# Design review: a helical minibinder against a MoaD family protein

The starting design is a helical minibinder of 90 residues, modelled against a MoaD family protein from Halobacteria. It rests mainly on its first helix, which lies across the target's strands, while its second helix meets the target's C-terminal tail. Every structure and binding change described here is a computational prediction, not an experimental observation.

Target sequence, possibly one domain of the protein: MEIECVFFGPIQEATGTKATALTIEPGTTVAELITDLTAEYEGLEERLLTDSGEIRDSLVFTVNKRHIRHLEGEATELSDGDTVRITTSIQGG

Starting binder sequence: SEEEILSEMENLIFQLFVNIHYLRDGENTEAAIKNIRTLLSRIRSLGIEEVREDVDKMFKLIDALEKEFNKKIIEKLVEALDELTDMYLQ

Folding the sequences together gives this model.
Amino acid sequence: MEIECVFFGPIQEATGTKATALTIEPGTTVAELITDLTAEYEGLEERLLTDSGEIRDSLVFTVNKRHIRHLEGEATELSDGDTVRITTSIQGG
Amino acid sequence: SEEEILSEMENLIFQLFVNIHYLRDGENTEAAIKNIRTLLSRIRSLGIEEVREDVDKMFKLIDALEKEFNKKIIEKLVEALDELTDMYLQ
């Protein structure tokens, strides 16, 4: 299945691109997507994850314009045609 | 440059969208109001005439919301936001 990731602010700077399309397996989670993104883009891990491997609270991370905190967090399953949007919050919270 | 300004505008509008919907959902409302003011100030500082009236209207709506939390005011914020997202957020 195919999804689109759209990057803003410091996340866009780290990836060097505004958006990328990814082909992923059915049942892929946000956690697994983050693994794929950090493997593809050098320097992105430090912007997305804490030293303990947790998603930074300073992120605005949405699936189809809904923040993952209102879904299942990193366990949120992705669907064909989803749009993931990621930026750093202007004020951490 | 114009490309850098557009990129920053898209970032600010996306974050404005998220914070206005926090208000609509009743989550983190105090922080959301503070964030919306900061975002509107940053958007205004970019000096883009096309959005000036919408930004000024949203400042007035936030001021009114701080005086009295009101769902009708939040819906007006959402309506104004829709115009900005149509221009800057795909």

In the middle of the first helix, the binder's Phe14 covers the target's Phe8, Val60, Thr62, Arg85 and Thr87. Around it, the binder's Glu10, Asn11 and Gln15 supply polar contacts. Farther along, its Tyr22 and Glu27 meet the target's His70, and on the second helix its Thr38 and Leu39 lie against the target's Ile90.

Each variant is made from the running best, initially this design, and is compared with it.

## Glutamine 15 to glutamate

Mutating glutamine 15 to glutamate, in the first helix, makes predicted binding much weaker. The glutamine rests on the target's Thr87 and Ser89 and hydrogen-bonds to the backbone of its Thr88 and Ile90. The variant has no reliable docked position. Glutamate has a similar shape but is charged and cannot donate a hydrogen bond, which probably makes it a poor partner for that backbone.

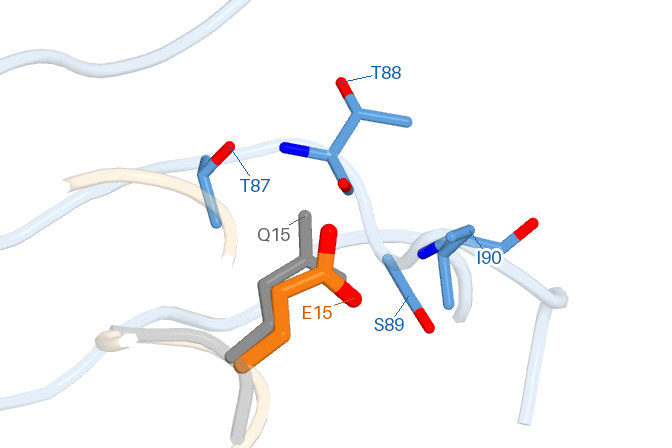
Glutamine 15 to glutamate, overlaid on the earlier pose near the target's Thr87, Thr88, Ser89 and Ile90, with the old side chain gray, the new one orange and target residues blue. The close-ups each come from a single predicted structure, whose polar contacts are dashed; the text counts only contacts that most of the models share.

## Asparagine 11 to lysine, asparagine 35 to histidine

Computed binding falls sharply with asparagine 11 to lysine and asparagine 35 to histidine. Asn11 sits against the target's Phe8 and hydrogen-bonds to its Thr87, whereas Asn35, on the second helix, only grazes the target's Gln91. The model cannot place the variant with confidence. A long, charged lysine may not fit where the compact amide does, though the two mutations cannot be separated.

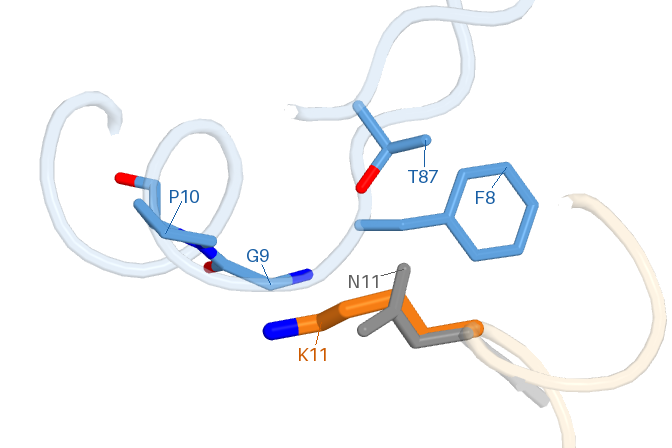
Asparagine 11 to lysine, overlaid on the earlier pose beside the target's Phe8, Gly9, Pro10 and Thr87.

## Tyrosine 22 to phenylalanine

Changing tyrosine 22 to phenylalanine, toward the end of the first helix, makes predicted binding stronger. The tyrosine packs against the target's His70, and the phenylalanine adds its His67 and Arg69. Without the hydroxyl, the ring may settle more easily among these side chains, whose flat faces suit aromatic packing. This variant becomes the running best.

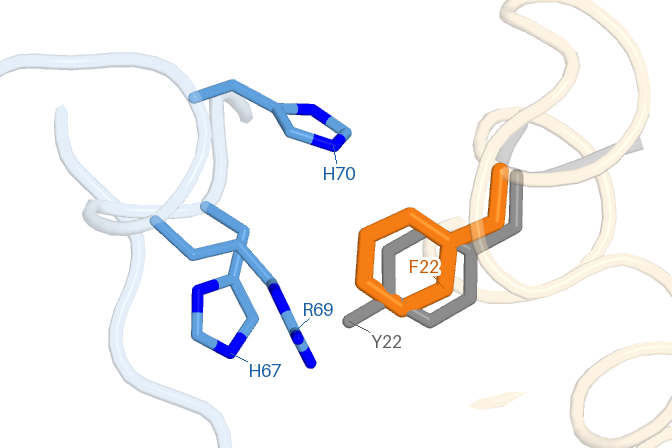
Tyrosine 22 to phenylalanine, with the target's His67, Arg69 and His70.

## Phenylalanine 14 to tyrosine, phenylalanine 22 to isoleucine, leucine 39 to glutamate

Together, phenylalanine 14 to tyrosine, phenylalanine 22 to isoleucine and leucine 39 to glutamate send computed binding far down. No dependable pose results, and each mutation is a plausible cause. Tyrosine brings a hydroxyl to the patch around the target's Phe8 and Val60, isoleucine removes the ring beside its His70, and glutamate puts a charge next to its nonpolar Ile90.

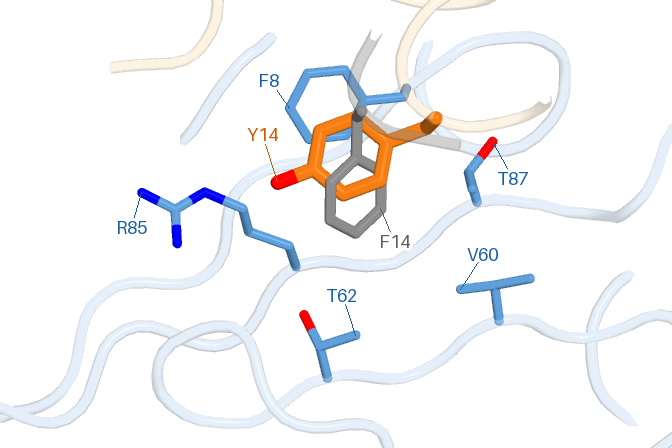
Phenylalanine 14 to tyrosine, with the target's Phe8, Val60, Thr62, Arg85 and Thr87.

## Serine 7 to isoleucine, glutamine 15 to lysine, glutamate 27 to tryptophan

Predicted binding is far weaker after serine 7 to isoleucine, glutamine 15 to lysine and glutamate 27 to tryptophan. All the original residues make hydrogen bonds: Ser7 to the target's Gln12, Gln15 to the backbone of its tail, and Glu27, from the loop after the first helix, to its His70. The replacements are unlikely to reproduce these bonds, which may be why the docking becomes uncertain.

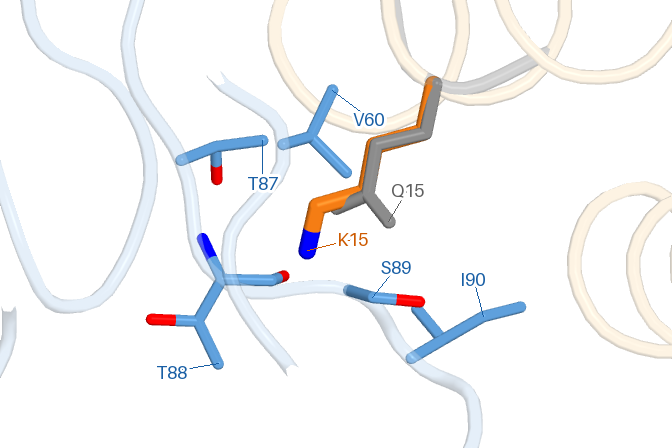
Glutamine 15 to lysine, overlaid on the earlier pose near the target's Val60, Thr87, Thr88, Ser89 and Ile90.

## Glutamate 10 to glycine

Glutamate 10 to glycine, in the first helix, lowers computed binding steeply. The glutamate lies against the target's Phe8 and forms a salt bridge with its Lys18. Glycine can do neither, and its flexibility may also loosen the helix. The model finds no convincing placement for this variant.

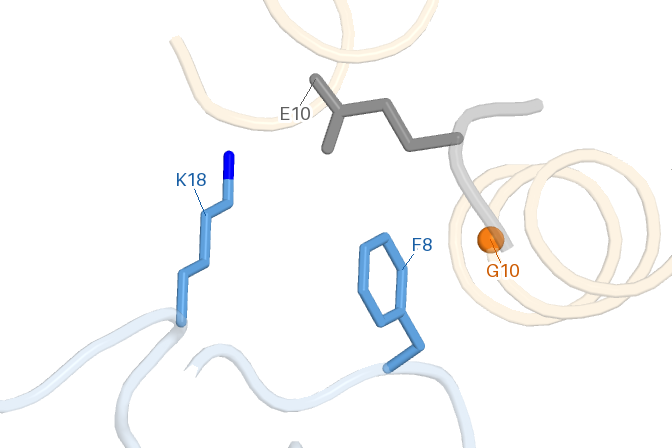
Glutamate 10 to glycine, with the target's Phe8 and Lys18.

## Threonine 38 to asparagine, leucine 39 to tryptophan

A large loss in predicted binding follows threonine 38 to asparagine and leucine 39 to tryptophan. Both original residues press on the target's Ile90 from the second helix, and the variant has no trustworthy pose. Asparagine offers less nonpolar surface and tryptophan may be too bulky, so either could spoil the fit.

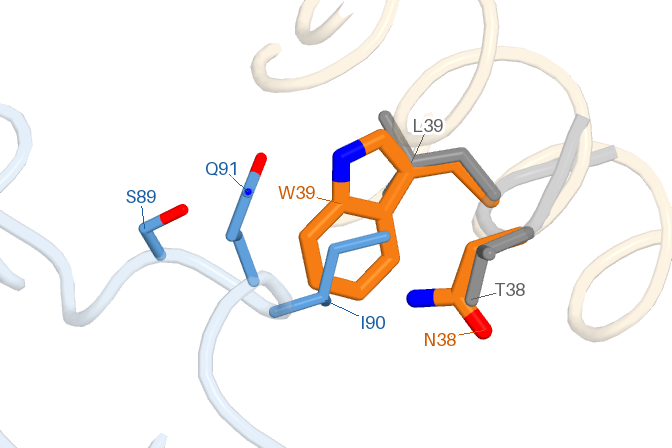
Leucine 39 to tryptophan and threonine 38 to asparagine, overlaid on the earlier pose near the target's Ser89, Ile90 and Gln91.

## Glutamate 27 to lysine, glutamine 90 to asparagine

With glutamate 27 to lysine and glutamine 90 to asparagine, computed binding goes down a long way. Lys27 still touches the target's His70 but lacks the glutamate's hydrogen bond, and it brings positive charge near the target's Arg69. At the binder's C-terminus, Asn90 gives up only a glancing contact with the target's Arg85. The charge reversal seems the likelier cause, although it is not tested alone.

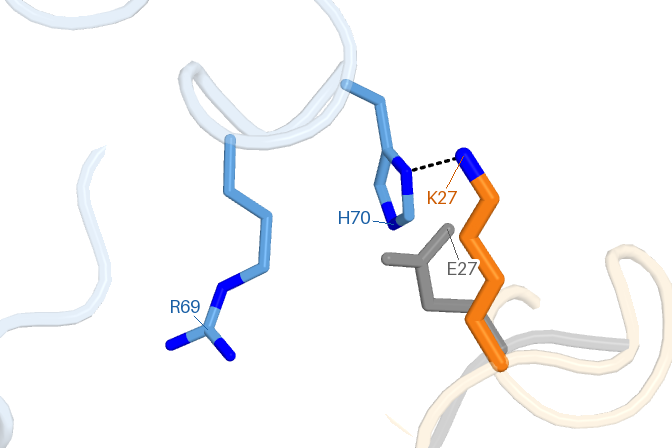
Glutamate 27 to lysine, with the target's Arg69 and His70.

## Phenylalanine 17 to tyrosine, glutamate 27 to glutamine

Phenylalanine 17 to tyrosine and glutamate 27 to glutamine leave predicted binding much weaker. Phe17, in the first helix, leans on the target's Lys65, and Glu27 bonds to its His70. The variant cannot be docked reliably. Both mutations roughly preserve shape, so the added hydroxyl or the lost negative charge may be responsible.

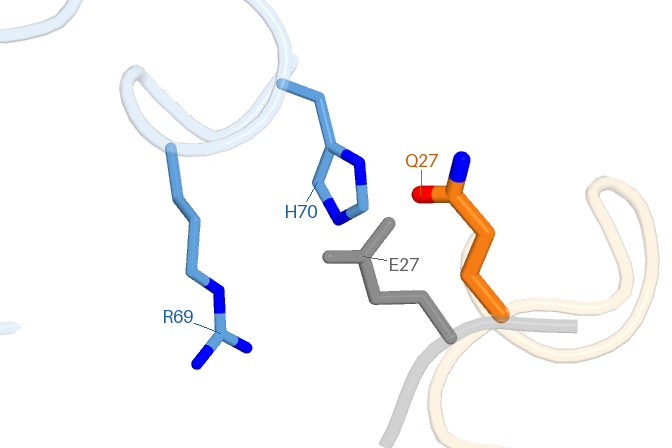
Glutamate 27 to glutamine, with the target's Arg69 and His70.

## Phenylalanine 14 to glutamine, glutamate 27 to leucine

Computed binding drops heavily on changing phenylalanine 14 to glutamine and glutamate 27 to leucine. The first puts a polar amide over the target's Phe8 and Val60, and the second removes the group that bonds to its His70. Either mismatch could account for the lack of a credible pose.

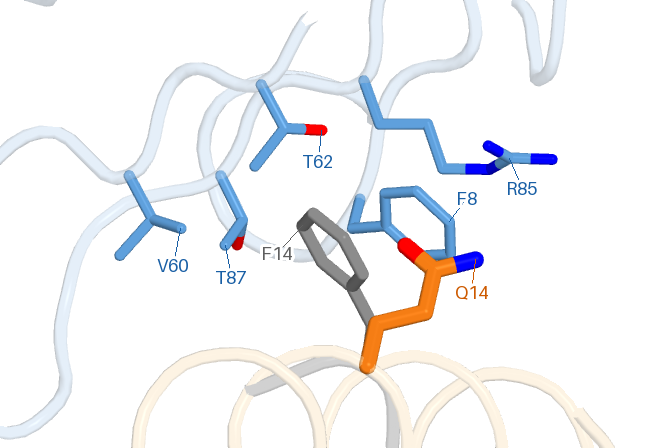
Phenylalanine 14 to glutamine, overlaid on the earlier pose among the target's Phe8, Val60, Thr62, Arg85 and Thr87.

## Isoleucine 73 to valine

Isoleucine 73 to valine leaves predicted binding essentially unchanged. The position is in the fourth helix, and neither side chain makes lasting contact with the target, so trimming a carbon here seems to matter little. The running best still differs from the start only by Phe22.

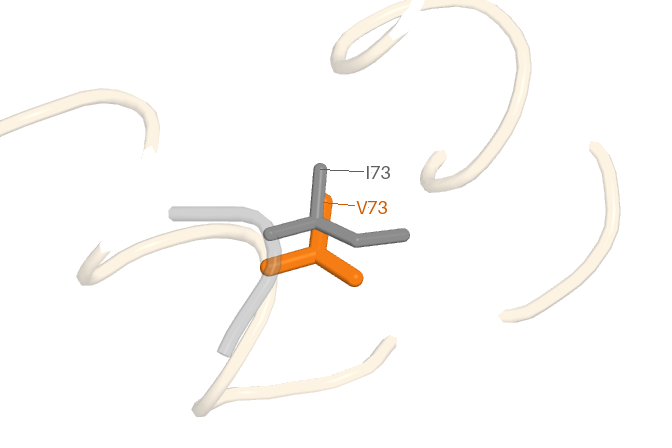
Isoleucine 73 to valine, with no target residue near enough to be drawn.

## Serine 7 to aspartate, phenylalanine 14 to leucine, threonine 38 to isoleucine

Computed binding goes up with serine 7 to aspartate, phenylalanine 14 to leucine and threonine 38 to isoleucine. Asp7 trades the hydrogen bond to the target's Gln12 for packing and a salt bridge with its Lys18. Leu14 stays nonpolar but covers less than the ring, retaining contact with the target's Arg85. Ile38 packs on the target's Ile90 and also reaches its Gly92.

Other contacts shift too. The binder's Glu10 gains a salt bridge to the target's Arg85, and Gln15 now touches the target's Val60. The binder's Val18 moves from that valine to the target's His67, while its Leu89 leaves the target's Phe8. The smaller leucine may let the helix reseat, but no single mutation can be credited. All three enter the running best.

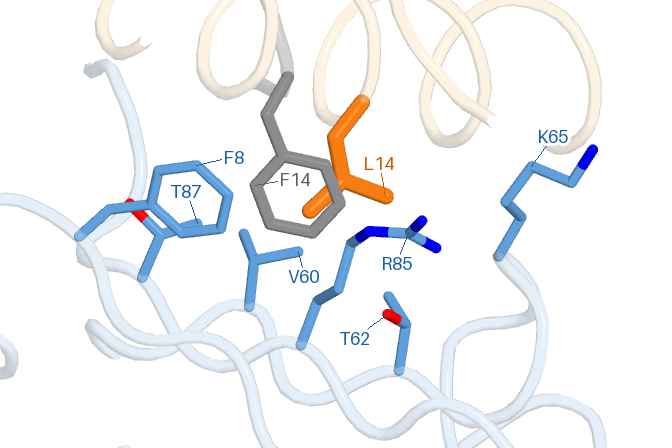
Phenylalanine 14 to leucine, with the target's Phe8, Val60, Thr62, Lys65, Arg85 and Thr87.

## Glutamine 15 to histidine

Replacing glutamine 15 with histidine weakens predicted binding greatly. The ring keeps the packing and the hydrogen bond to the backbone of the target's Thr88, but it only rests against the target's Ile90 instead of bonding to its backbone. The binder's Asp7 also loses its packing on the target's Lys18.

New links, from the binder's Asp25 to the target's Arg66 and from the backbone of its Gln90 to the target's Arg85, apparently do not compensate. Glutamine's flexible amide, able to both donate and accept, probably matches the tail better than a rigid ring does.

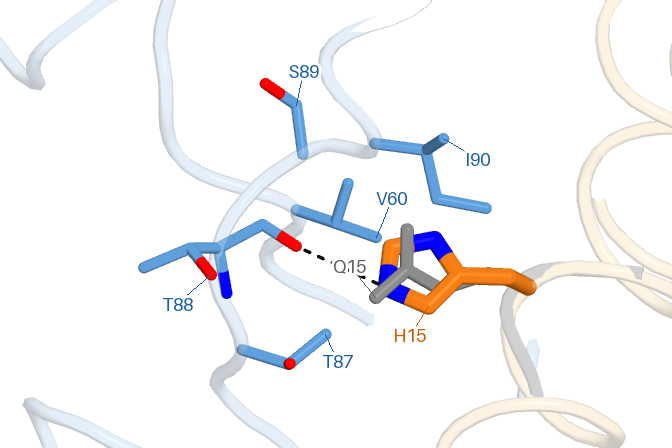
Glutamine 15 to histidine, with the target's Val60, Thr87, Thr88, Ser89 and Ile90.

## Glutamine 15 to histidine, aspartate 25 to alanine

Pairing glutamine 15 to histidine with aspartate 25 to alanine takes computed binding far below the running best. His15 again misses the bond to the backbone of the target's Ile90. At the end of the first helix, Ala25 gives up the aspartate's hydrogen bond and packing with the target's His70, and the binder's Asp7, Val18 and Ile38 each lose packing. Since histidine alone causes a large drop, the alanine's share is unclear.

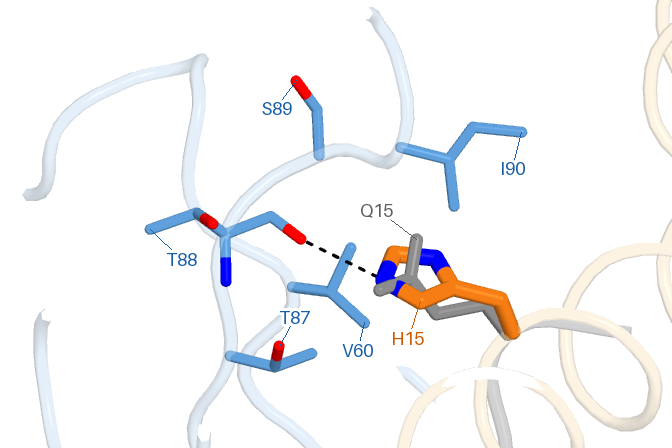
Glutamine 15 to histidine, shown beside the target's Val60, Thr87, Thr88, Ser89 and Ile90.

## Asparagine 11 to alanine

Predicted binding is much weaker with asparagine 11 to alanine. Alanine still touches the target's Phe8 but cannot hydrogen-bond to its Thr87, and the binder's distant Glu27 loses its packing on the target's His70. Because alanine suits a helix well, the missing hydrogen bond is a more likely explanation than damage to the fold.

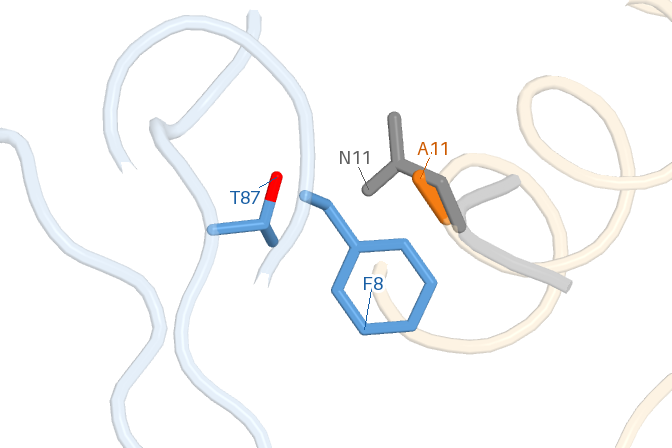
Asparagine 11 to alanine, with the target's Phe8 and Thr87.

## Glutamine 90 to asparagine

Computed binding holds about level with glutamine 90 to asparagine. This terminal residue brushes the target's Arg85 before, and its Lys65 and Arg85 after. The binder's Glu27 loses packing on the target's His70 without evident cost. The mutation is not kept, but it suggests that Lys27 drove the earlier loss when the two were combined, albeit in a different background.

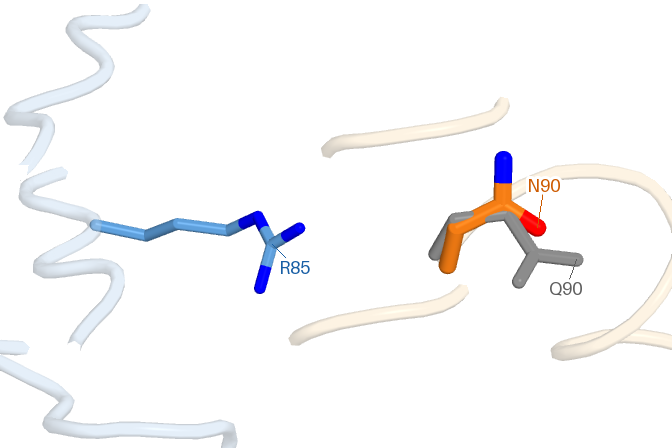
Glutamine 90 to asparagine, with the target's Arg85.

## Asparagine 35 to tyrosine, isoleucine 38 to valine, leucine 89 to alanine

The combination of asparagine 35 to tyrosine, isoleucine 38 to valine and leucine 89 to alanine cuts predicted binding severely. Where the asparagine only skims the tail, Tyr35 packs on the target's Ile90 and Gln91 and bonds to the Ile90 backbone. However, Val38 scarcely reaches that isoleucine, and Ala89, near the binder's C-terminus, gives up the leucine's packing on the target's Lys65 and Arg85.

The binder's Glu10 also loses its salt bridge to the target's Arg85, and Gln15 its contact with the target's Val60. Shortening two nonpolar side chains plausibly costs more than the tyrosine adds.

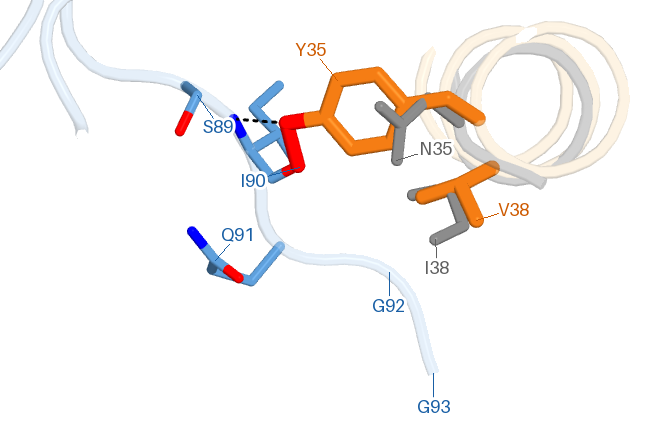
Asparagine 35 to tyrosine and isoleucine 38 to valine, with the target's Ser89, Ile90, Gln91, Gly92 and Gly93.

## Asparagine 35 to lysine, aspartate 54 to tyrosine

Asparagine 35 to lysine and aspartate 54 to tyrosine give stronger predicted binding. Lys35 replaces faint contacts with hydrogen bonds to the target's Ser89 and the backbone of its Ile90, a task suited to a long side chain ending in a donor. Position 54, in the third helix, has no stable target contact before or after. Lysine is thus the likelier source of the gain, though an indirect effect of tyrosine remains possible. Both join the running best.

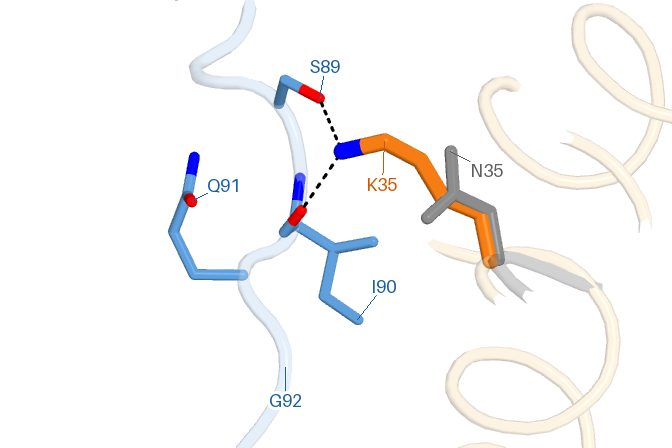
Asparagine 35 to lysine, with the target's Ser89, Ile90, Gln91 and Gly92.

## Glutamine 15 to histidine, leucine 39 to threonine

Computed binding goes down with glutamine 15 to histidine and leucine 39 to threonine. His15 once more bonds to the backbone of the target's Thr88 but not its Ile90, and the shorter Thr39 hardly reaches the isoleucine that leucine packs against. The loss is milder than in the other His15 variants, but the background differs, so this does not show that threonine helps. Neither mutation is kept.

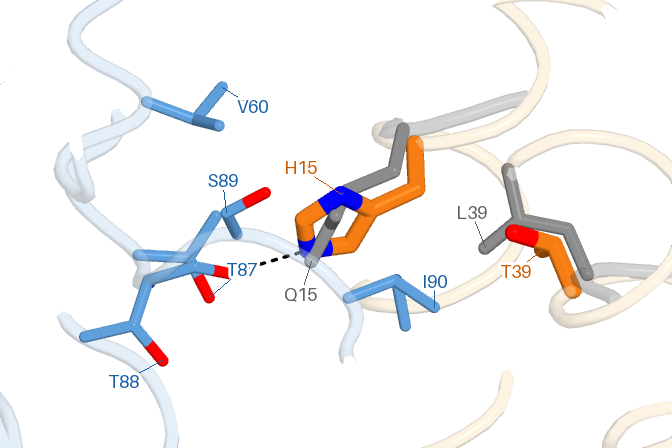
Glutamine 15 to histidine and leucine 39 to threonine, with the target's Val60, Thr87, Thr88, Ser89 and Ile90.

## The resulting design

The best design overall carries six mutations: serine 7 to aspartate, phenylalanine 14 to leucine, tyrosine 22 to phenylalanine, asparagine 35 to lysine, threonine 38 to isoleucine and aspartate 54 to tyrosine. Its predicted binding is much stronger than that of the starting design, and its interface is modelled with confidence.

Final binder sequence: SEEEILDEMENLILQLFVNIHFLRDGENTEAAIKKIRILLSRIRSLGIEEVREYVDKMFKLIDALEKEFNKKIIEKLVEALDELTDMYLQ

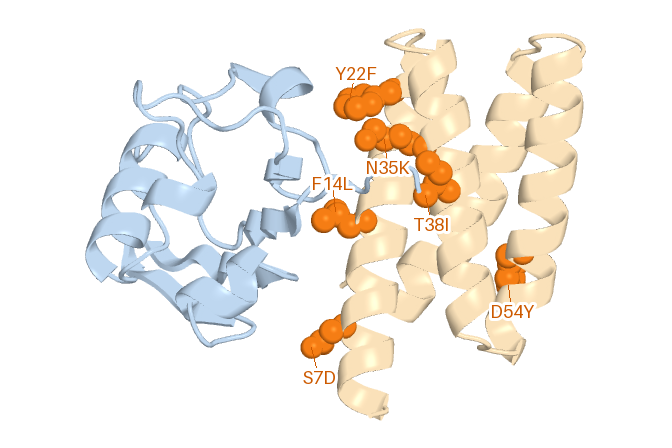
The whole final complex, with the target pale blue, the binder pale orange and the side chains that differ from the start as orange spheres.

## What the predictions favor for this target

Along the target's strands and tail, the predictions favor precise hydrogen bonding. Binder position 11 does best with asparagine, bonded to the target's Thr87, and position 15 with glutamine, bonded to the backbone of its Thr88 and Ile90. Lysine at 35 appears to reinforce this hold on the tail.

The target's basic residues appear to want acidic partners on the binder: Asp7 and Glu10 for its Lys18, Glu10 also for its Arg85, and Glu27 for its Arg69 and His70. Every variant replacing Glu27 has much weaker predicted binding, though each carries other mutations.

Nonpolar side chains complete the modelled interface. Phenylalanine is favored over tyrosine at binder position 22, against the target's His67, Arg69 and His70. The binder's Leu14 meets the target's Thr62 and Arg85, and its Phe17 and Leu89 meet the target's Lys65. Its Ile38 and Leu39, joined by Arg42, surround the target's Ile90.

The clearest things to avoid are glycine at binder position 10, alanine at 11, and glutamate or histidine at 15, since each alone sharply lowers computed binding. Less directly, the predictions disfavor positive charge at 27, polar groups at 14, and smaller or more polar side chains at 38, 39 and 89.